# Designing a minibinder against Cas9

The target is the bacterial CRISPR-associated endonuclease Cas9.

Target sequence: MAILLTNGKFYIAHNRTGAVIKVADIEQAQDFYSVERAINQRNRTPGKCAGYYYIDTEKNKAKIKRKSYSDEERKIIYNKSGGRCELCGQRLLFEEMTLDHIVPLSMGGEDSMENLQTACYACNQFKSNILPDDFMDRIIKIFLYQTEKKCSKDMKLKIMHKLVEAL

Starting binder: SEEELKRVITILKLMKKQIKLLSKAVKEGDKEKAEKYKKELENLFEQLIEFFEKLGGNPDPFYLGFESMLNKIL

Folding the sequences together gives this model.
């Protein structure tokens, strides 16, 4: 984990004598180790740090380097779902499953087995990258499955499902 | 109830229409229509979510998807 100061183009670093310099290469950037230390540097040298803000490289890179789960762990989650997407109910091969956080990490969810469910790629992408043209079809699929889980024997709900599919 | 189910169907039909109207207004640069259609769409979405929450469902995936969709339009 590294806490850096950047202006979007350069990074703050120190030369051998301790003078504040700027570098273009992120690998040469000063790691401040904490937000407090980055803020203190900015306060000590406000002219040289003008326009710089701190970033947490683990927060940005961690989207790529999140906890990976073993095939054994993935199989547990897959079997718990009965091999279906928990959002839209689509049957999935094990190779087609994705791990979906029940409570998103961005909303304070834990990166743990208890907070993971099986999802198809399309439903996983719905939460972050859904095209407007695809939105209604996907939300309807999710809505129909989730309501079916709650009221599967309700004949009125089955009629609604048929009417919604005709939209 | 039956009345609530009819309302949900109506909401879904109207949302589909409002997404098209909003997309057109944004593409044409009509900021006044875009704001109007966005507010109407947001109201319809909230009504849909209220129904889903009554069933004990988790609305978070729906909120995330709606926000993602709006970001693509706006």
């Amino acid at each position: 984990m590294a806490i850096l100061l950047t202006n979007g183009k350069f990074y703050i670093a120190h030369n051998r004598t301790g003078a504040v310099i700027k570098v273009a290469d992120i690998e040469q950037a000063q790691d401040f180790y904490s937000v407090e230390r980055a803020i203190n540097q900015r306060n000590r040298t406000p002219g040289k740090c003008a326009g710089y803000y701190y970033i947490d490289t683990e927060k940005n890179k961690a989207k790529i380097k999140r906890k990976s789960y073993s095939d054994e762990e993935r199989k547990i989650i897959y079997n718990k779902s009965g091999g279906r997407c928990e959002l839209c109910g689509q049957r999935l091969l094990f190779e087609e499953m994705t791990l979906d956080h029940i409570v998103p990490l961005s909303m304070g969810g834990e990166d743990s087995m208890e907070n993971l469910q099986t999802a198809c790629y399309a439903c996983n992408q719905f939460k972050s990258n859904i095209l407007p043209d695809d939105f209604m079809d996907r939300i309807i699929k999710i809505f129909l499955y989730q309501t079916e889980k709650k009221c599967s024997k309700d004949m009125k709900l089955k009629i609604m499902h048929k009417l919604v599919e005709a939209l | 109830s039956e009345e609530e189910l009819k309302r949900v169907i109506t909401i879904l039909k109207l949302m589909k229409k409002q997404i098209k109207l909003l997309s057109k207004a944004v593409k044409e640069g009509d900021k006044e229509k875009a704001e109007k259609y966005k507010k109407e769409l947001e109201n319809l979405f909230e009504q849909l979510i209220e129904f889903f929450e009554k069933l004990g469902g988790n609305p978070d995936p729906f909120y995330l998807g709606f926000e993602s969709m709006l970001n693509k339009i706006l």

All structures and binding outcomes here come from computation, not experiment.

## M15Y

Q: Where does M15Y land in predicted binding, relative to the starting design?

A: Far below it. Met15, in the binder's first helix, rests against the target's Met136. With tyrosine, no reliable binding pose emerges, perhaps because a rigid ring cannot fit where a flexible chain does.

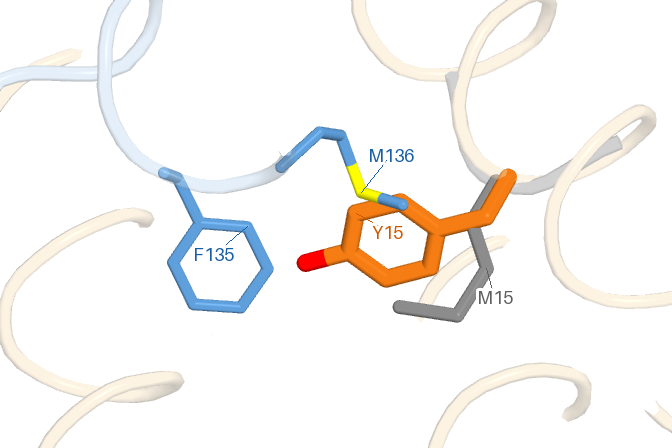
M15Y overlaid on the earlier pose near Phe135 and Met136, with the old side chain gray, the new one orange and target residues blue. Only one of the repeated predictions is pictured each time, with dashes for its possible hydrogen bonds; a bond that most other predictions lack is treated as absent in the text.

## D60S

Q: Do the predictions suggest prioritizing D60S?

A: Not particularly; predicted binding is about the same. Asp60, in the third helix, has no lasting target contact, and serine only grazes the target's Pro104 and Met107. The starting design remains the current lead.

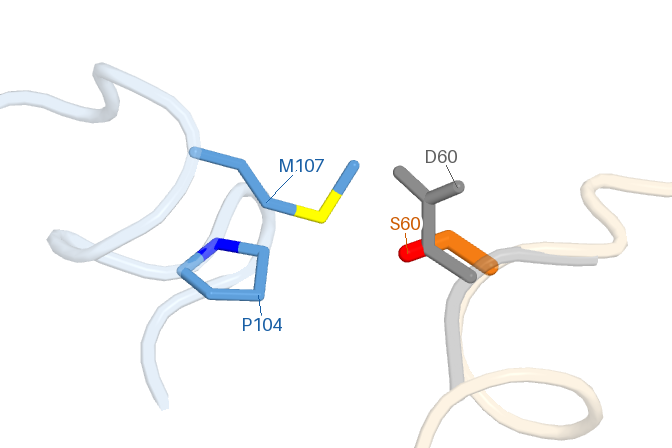
D60S beside the target's Pro104 and Met107.

## G56Q

Q: Does the G56Q variant hold the modelled target more tightly?

A: Seemingly not; its predicted grip loosens. Both residues at this loop position merely brush the target's Lys150. Elsewhere, new hydrogen bonds appear, but the binder's Phe62 loses the target's Phe143. The loop may need glycine's flexibility.

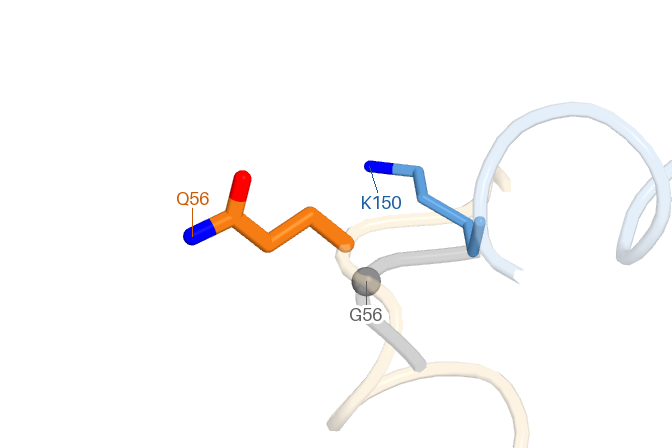
G56Q beside the target's Lys150.

## L5M/M15I/G65W

Q: Tighter or looser predicted binding after L5M/M15I/G65W?

A: Much looser, with no dependable pose. In the current lead, Leu5 meets the target's Lys156 and Met160, Met15 meets Met136, and third-helix Gly65 sits just off Phe126, Lys127, Ile130 and Phe135. Tryptophan might overfill that space, but this trial cannot separate the replacements.

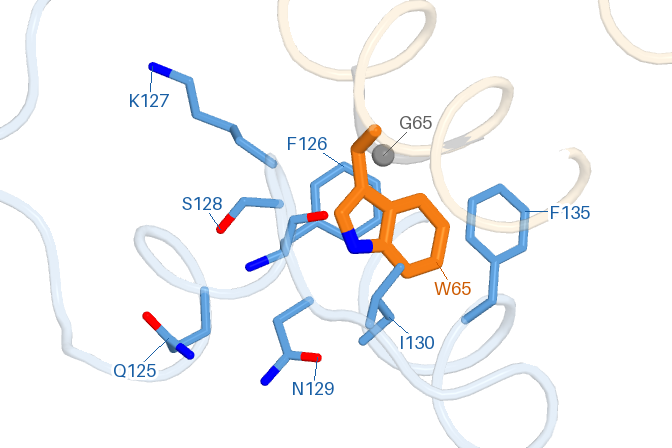
G65W overlaid on the earlier pose, near the target's Phe126, Lys127, Ile130 and Phe135.

## L5M

Q: Is L5M alone bad news for predicted binding?

A: Neither good nor bad, so the current lead stays. Methionine, similarly hydrophobic, keeps leucine's contacts with the target's Lys156 and Met160. This points to M15I, G65W or the combination as the previous trial's problem.

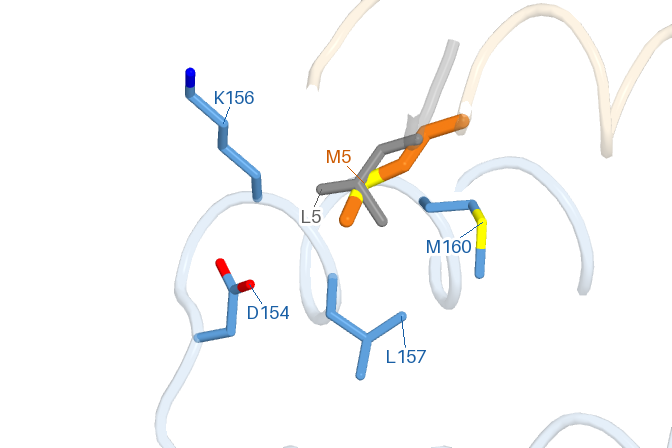
L5M near the target's Lys156, Leu157 and Met160.

## I9P

Q: Is the I9P variant predicted to be a weaker or stronger partner?

A: Stronger, it appears, and it becomes the current lead. In the first helix, Ile9 lies against the target's Met160 and Leu163, while proline lies against Leu163 and Val164. The binder's Gly56 backbone also gains a hydrogen bond to the target's Lys150. Proline usually disrupts helices, but here its compact ring may sit better on the hydrophobic surface.

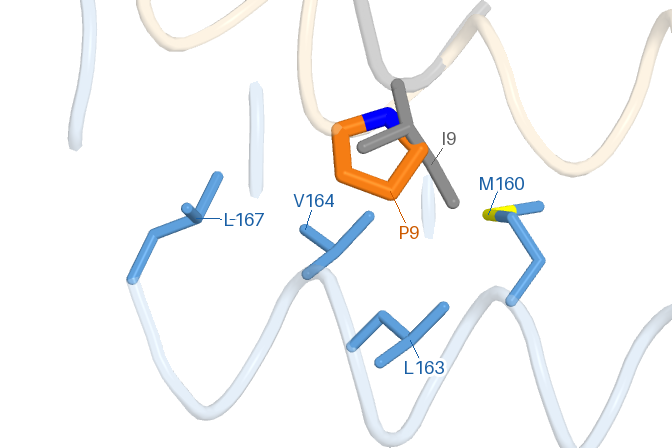
I9P near the target's Met160, Leu163 and Val164.

## L5P/L64Q/G65I

Q: Where do the predictions place L5P/L64Q/G65I against the current lead?

A: Above it, so all three replacements carry forward. Pro5 retains leucine's contacts with the target's Lys156, Leu157 and Met160. In the third helix, Gln64 keeps the target's Pro104 and Lys127 but gives up Met107.

Ile65 fills the space glycine leaves, pressing against the target's Phe126, Lys127, Ile130, Phe135 and Ile139. A medium-sized hydrophobic side chain plausibly suits this largely nonpolar patch, though its contribution is not isolated.

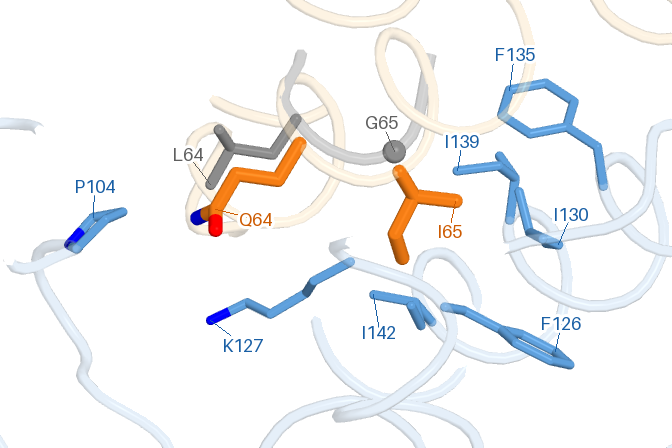
G65I and L64Q among the target's Pro104, Phe126, Lys127, Ile130 and Phe135.

## I19V

Q: Should I19V be a priority, going by the predictions?

A: No; predicted binding falls sharply. First-helix Ile19 contacts the target's Phe135 and Met136, and the shorter valine keeps both and adds Pro132. The binder's Leu12, Leu55 and Asn58 lose contacts, suggesting a wider shift, but the local contacts do not explain so large a drop.

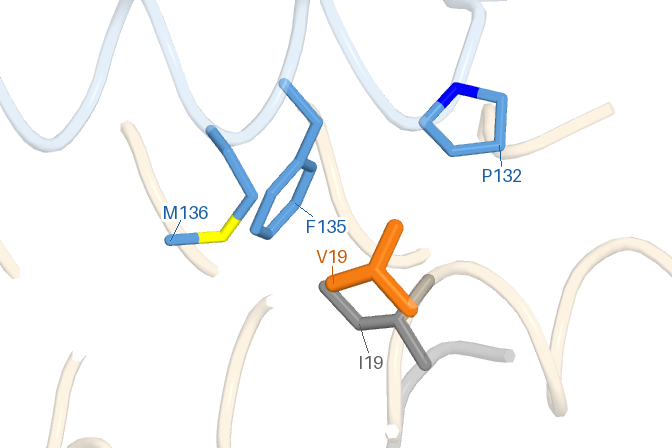
I19V near the target's Pro132, Phe135 and Met136.

## K16R/I19T/G57I

Q: Is K16R/I19T/G57I expected to grip the target more tightly?

A: Seemingly not; the predicted hold weakens. First-helix Arg16 keeps lysine's contact with the target's Met136 and adds a salt bridge to Asp137. The small, polar Thr19 only skims the surface isoleucine covers. In the loop, Ile57 settles on the target's Gln146 and Thr147, which the binder's Phe52 loses. Any of these changes could contribute.

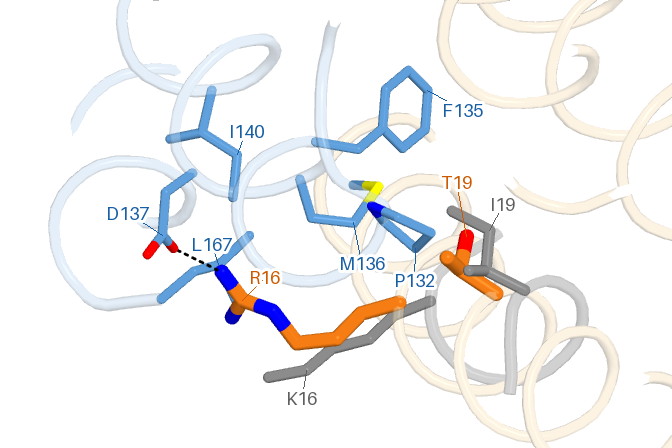
I19T and K16R near the target's Phe135, Met136 and Asp137.

## P61R

Q: Does P61R make modelled binding tighter or looser?

A: Looser. Like proline, arginine at this third-helix position touches the target's Leu87, and it adds a salt bridge to Asp100. However, the binder's Gln64 and Ile65 both lose the target's Lys127. Accommodating the long side chain may nudge the helix away.

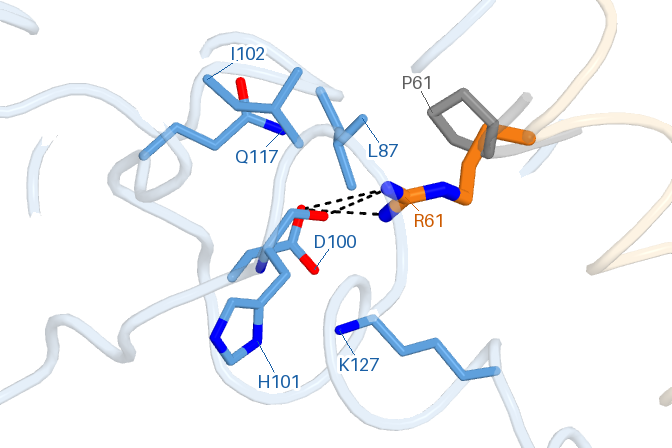
P61R near the target's Leu87, Asp100 and Lys127.

## G57R

Q: May I ask whether G57R is bad news for predicted binding?

A: Yes, it is. Gly57 hardly reaches the target's Gln146, whereas arginine hydrogen-bonds to its side chain and backbone. Meanwhile, the binder's Asn58 loses its own backbone hydrogen bond to that residue. A side chain here may distort the loop.

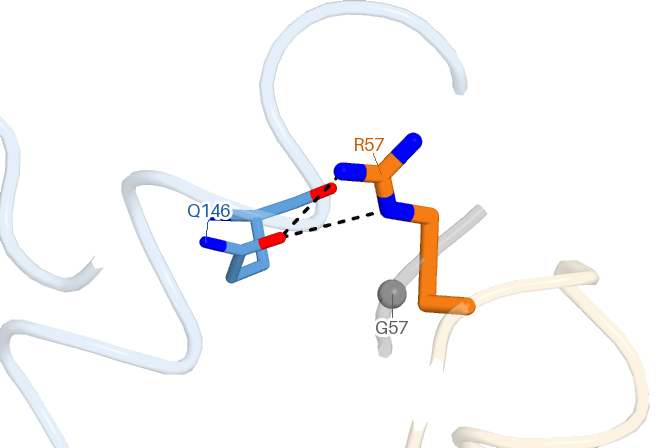
G57R beside the target's Gln146.

## S68L

Q: Does S68L give a weaker or stronger partner in the model?

A: Much weaker, it appears. Third-helix Ser68 hydrogen-bonds to the target's backbone at Phe126, Ser128, Asn129 and Ile130. Leucine has no hydroxyl to make those bonds and contacts the target's Met107 instead. The small polar side chain probably anchors this helix.

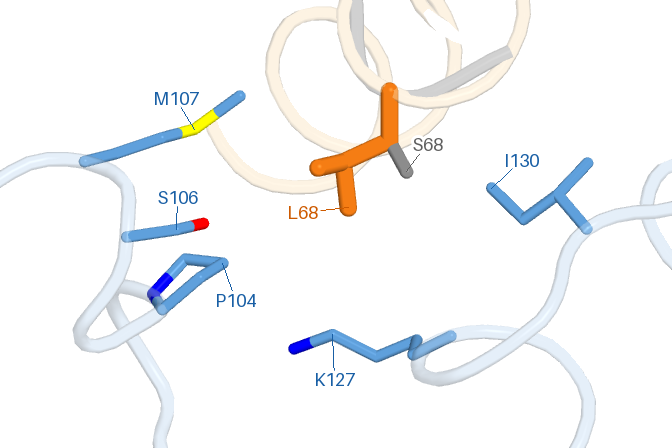
S68L, with the old binder overlaid on the new pose, near the target's Met107, Lys127 and Ile130.

## M69V

Q: Where does M69V's predicted binding fall relative to the current lead?

A: Far below it. Both side chains touch the target's Ile130, Pro132 and Phe135, so the contacts alone offer no explanation. Short, branched valine may fill the space less well, and it is less suited to a helix.

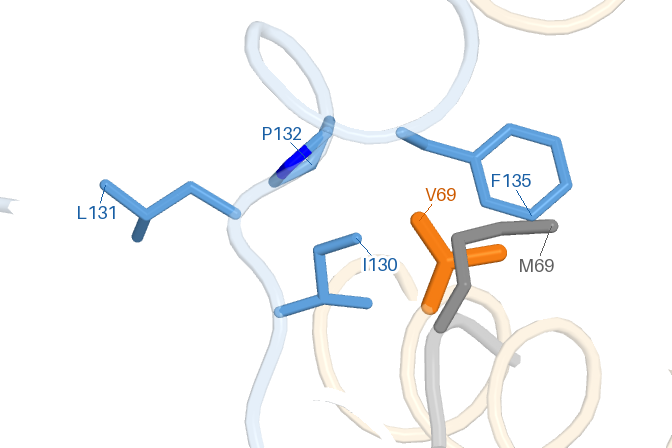
M69V against the target's Ile130, Pro132 and Phe135.

## L12D/F52M/G57D

Q: Would the predictions put L12D/F52M/G57D high on the list to make?

A: No; predicted binding drops steeply, and no trustworthy pose remains. In the current lead, first-helix Leu12 nestles among the target's Met136, Ile140, Val164 and Leu167, while second-helix Phe52 covers Phe143, Gln146 and Thr147. Burying aspartate's charge in Leu12's oily site is probably costly, but losing the aromatic ring or the loop glycine could also matter.

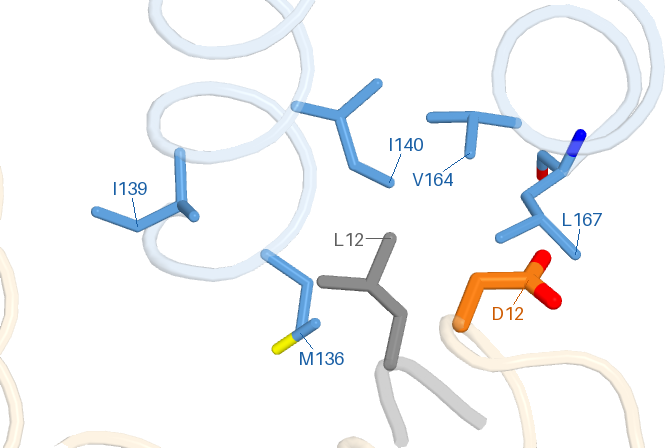
L12D overlaid on the earlier pose, among the target's Met136, Ile140, Val164 and Leu167.

## P61A

Q: Does the P61A variant cling more tightly in the model?

A: Seemingly yes, and it becomes the current lead. Alanine keeps proline's contact with the target's Leu87, and no new contact accounts for the gain. It may favor the third helix while avoiding arginine's bulk.

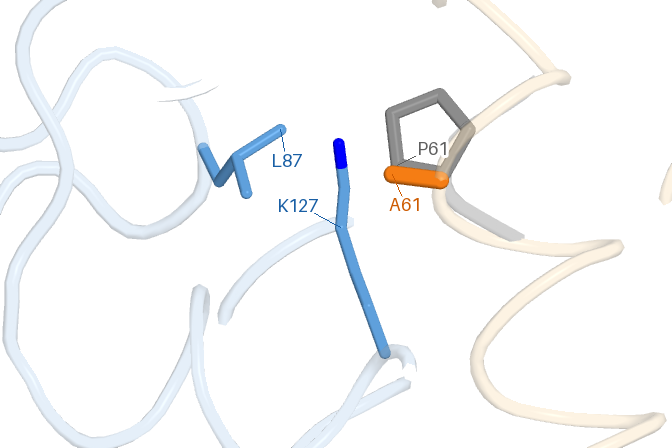
P61A near the target's Leu87 and Lys127.

## K16R/L55H/K72N

Q: Tighter or looser after K16R/L55H/K72N, as computed?

A: Looser. Arg16 again pairs with the target's Asp137. Second-helix Leu55 contacts the target's Thr147, Cys151 and Leu157, and the more polar histidine loses Cys151. Third-helix Asn72 preserves lysine's hydrogen bond to the target's Asn129 and adds another to the Ile130 backbone. Poorer packing at position 55 is a plausible but unproven cause.

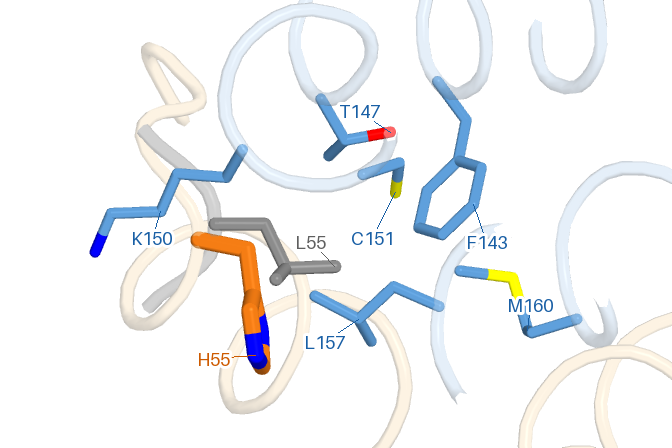
L55H near the target's Thr147, Cys151 and Leu157.

## G57I

Q: Is G57I by itself bad news for modelled binding?

A: Yes, it's bad news. Isoleucine reaches the target's Gln146, Thr147 and Lys150, but the binder's Phe52 loses Gln146 and its Leu12 loses the target's Ile140. As with arginine, the added contacts may come at the expense of a loop shape that glycine allows.

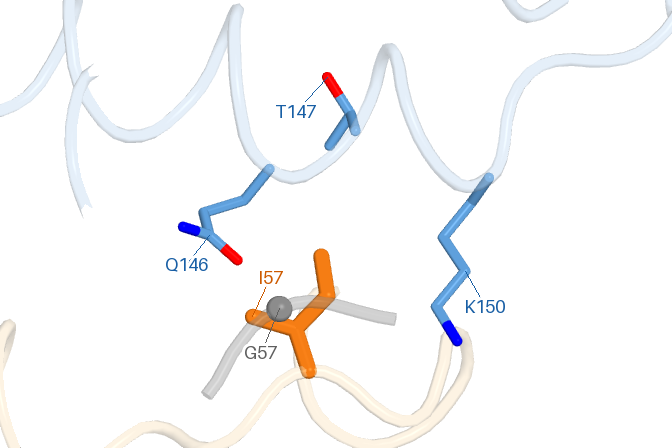
G57I near the target's Gln146, Thr147 and Lys150.

## K16R/S23T/L55H

Q: Is K16R/S23T/L55H computed to be a weaker or stronger partner?

A: Weaker, it appears. Arg16's salt bridge to the target's Asp137 returns. First-helix Thr23 loses serine's faint touch on the target's Pro132, and His55 keeps only Thr147, releasing Cys151 and Leu157. K16R and L55H now share two predicted losses, but neither is tested alone.

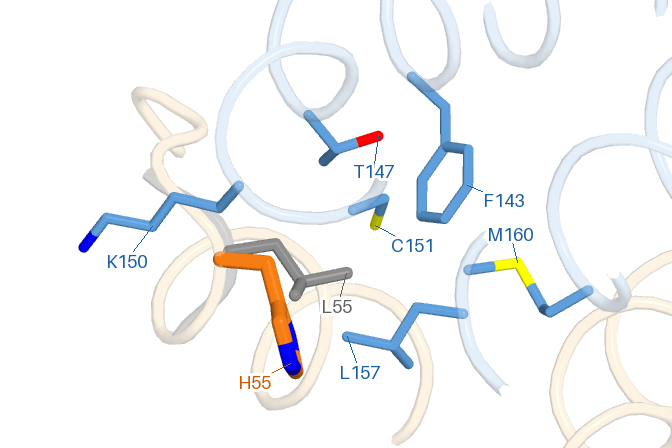
L55H beside the target's Thr147, Cys151 and Leu157.

## What this target wants

The best design carries L5P/I9P/P61A/L64Q/G65I. It is predicted to bind far better than the starting design, with a confidently modelled interface.

Final binder: SEEEPKRVPTILKLMKKQIKLLSKAVKEGDKEKAEKYKKELENLFEQLIEFFEKLGGNPDAFYQIFESMLNKIL

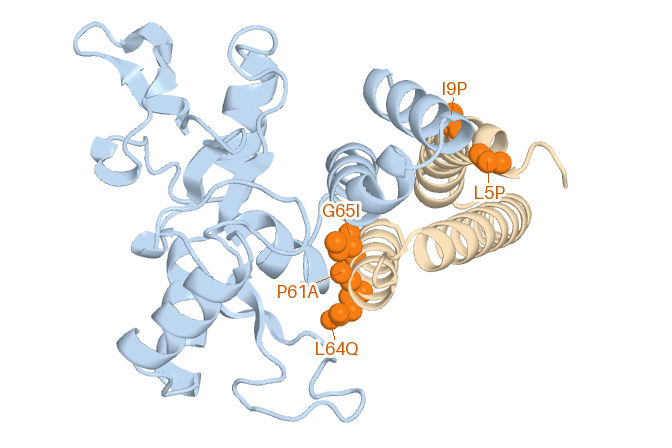
The final complex, with the target pale blue, the binder pale orange and the replaced side chains as orange spheres.

The predictions favor a largely hydrophobic binder face. In the first helix, Pro5, Val8, Pro9 and Leu12 cover the target's surface around Met160 and Val164, while Met15 and Ile19 meet Phe135 and Met136. The binder's Leu48, Phe52 and Phe62 gather around the target's Phe143, with Leu55 alongside on Thr147, Cys151 and Leu157.

In the third helix, the predictions favor a small alanine at 61 and a full-length methionine at 69. Isoleucine at 65 looks well suited, although it arrives together with Pro5 and Gln64. Ser68 supplies a hydroxyl for the target's backbone, and Lys72 hydrogen-bonds to the target's Asn129. The binder's loop fares best with glycines at 56 and 57.

The predictions disfavor tyrosine at 15, valine at 19 or 69, arginine at 61 and leucine at 68. Aspartate at 12, histidine at 55 and tryptophan at 65 are suspect, though seen only in combinations. Every variant that adds a salt bridge is predicted to bind worse overall, so a new charge pair seems a poor reason to disturb the existing fit.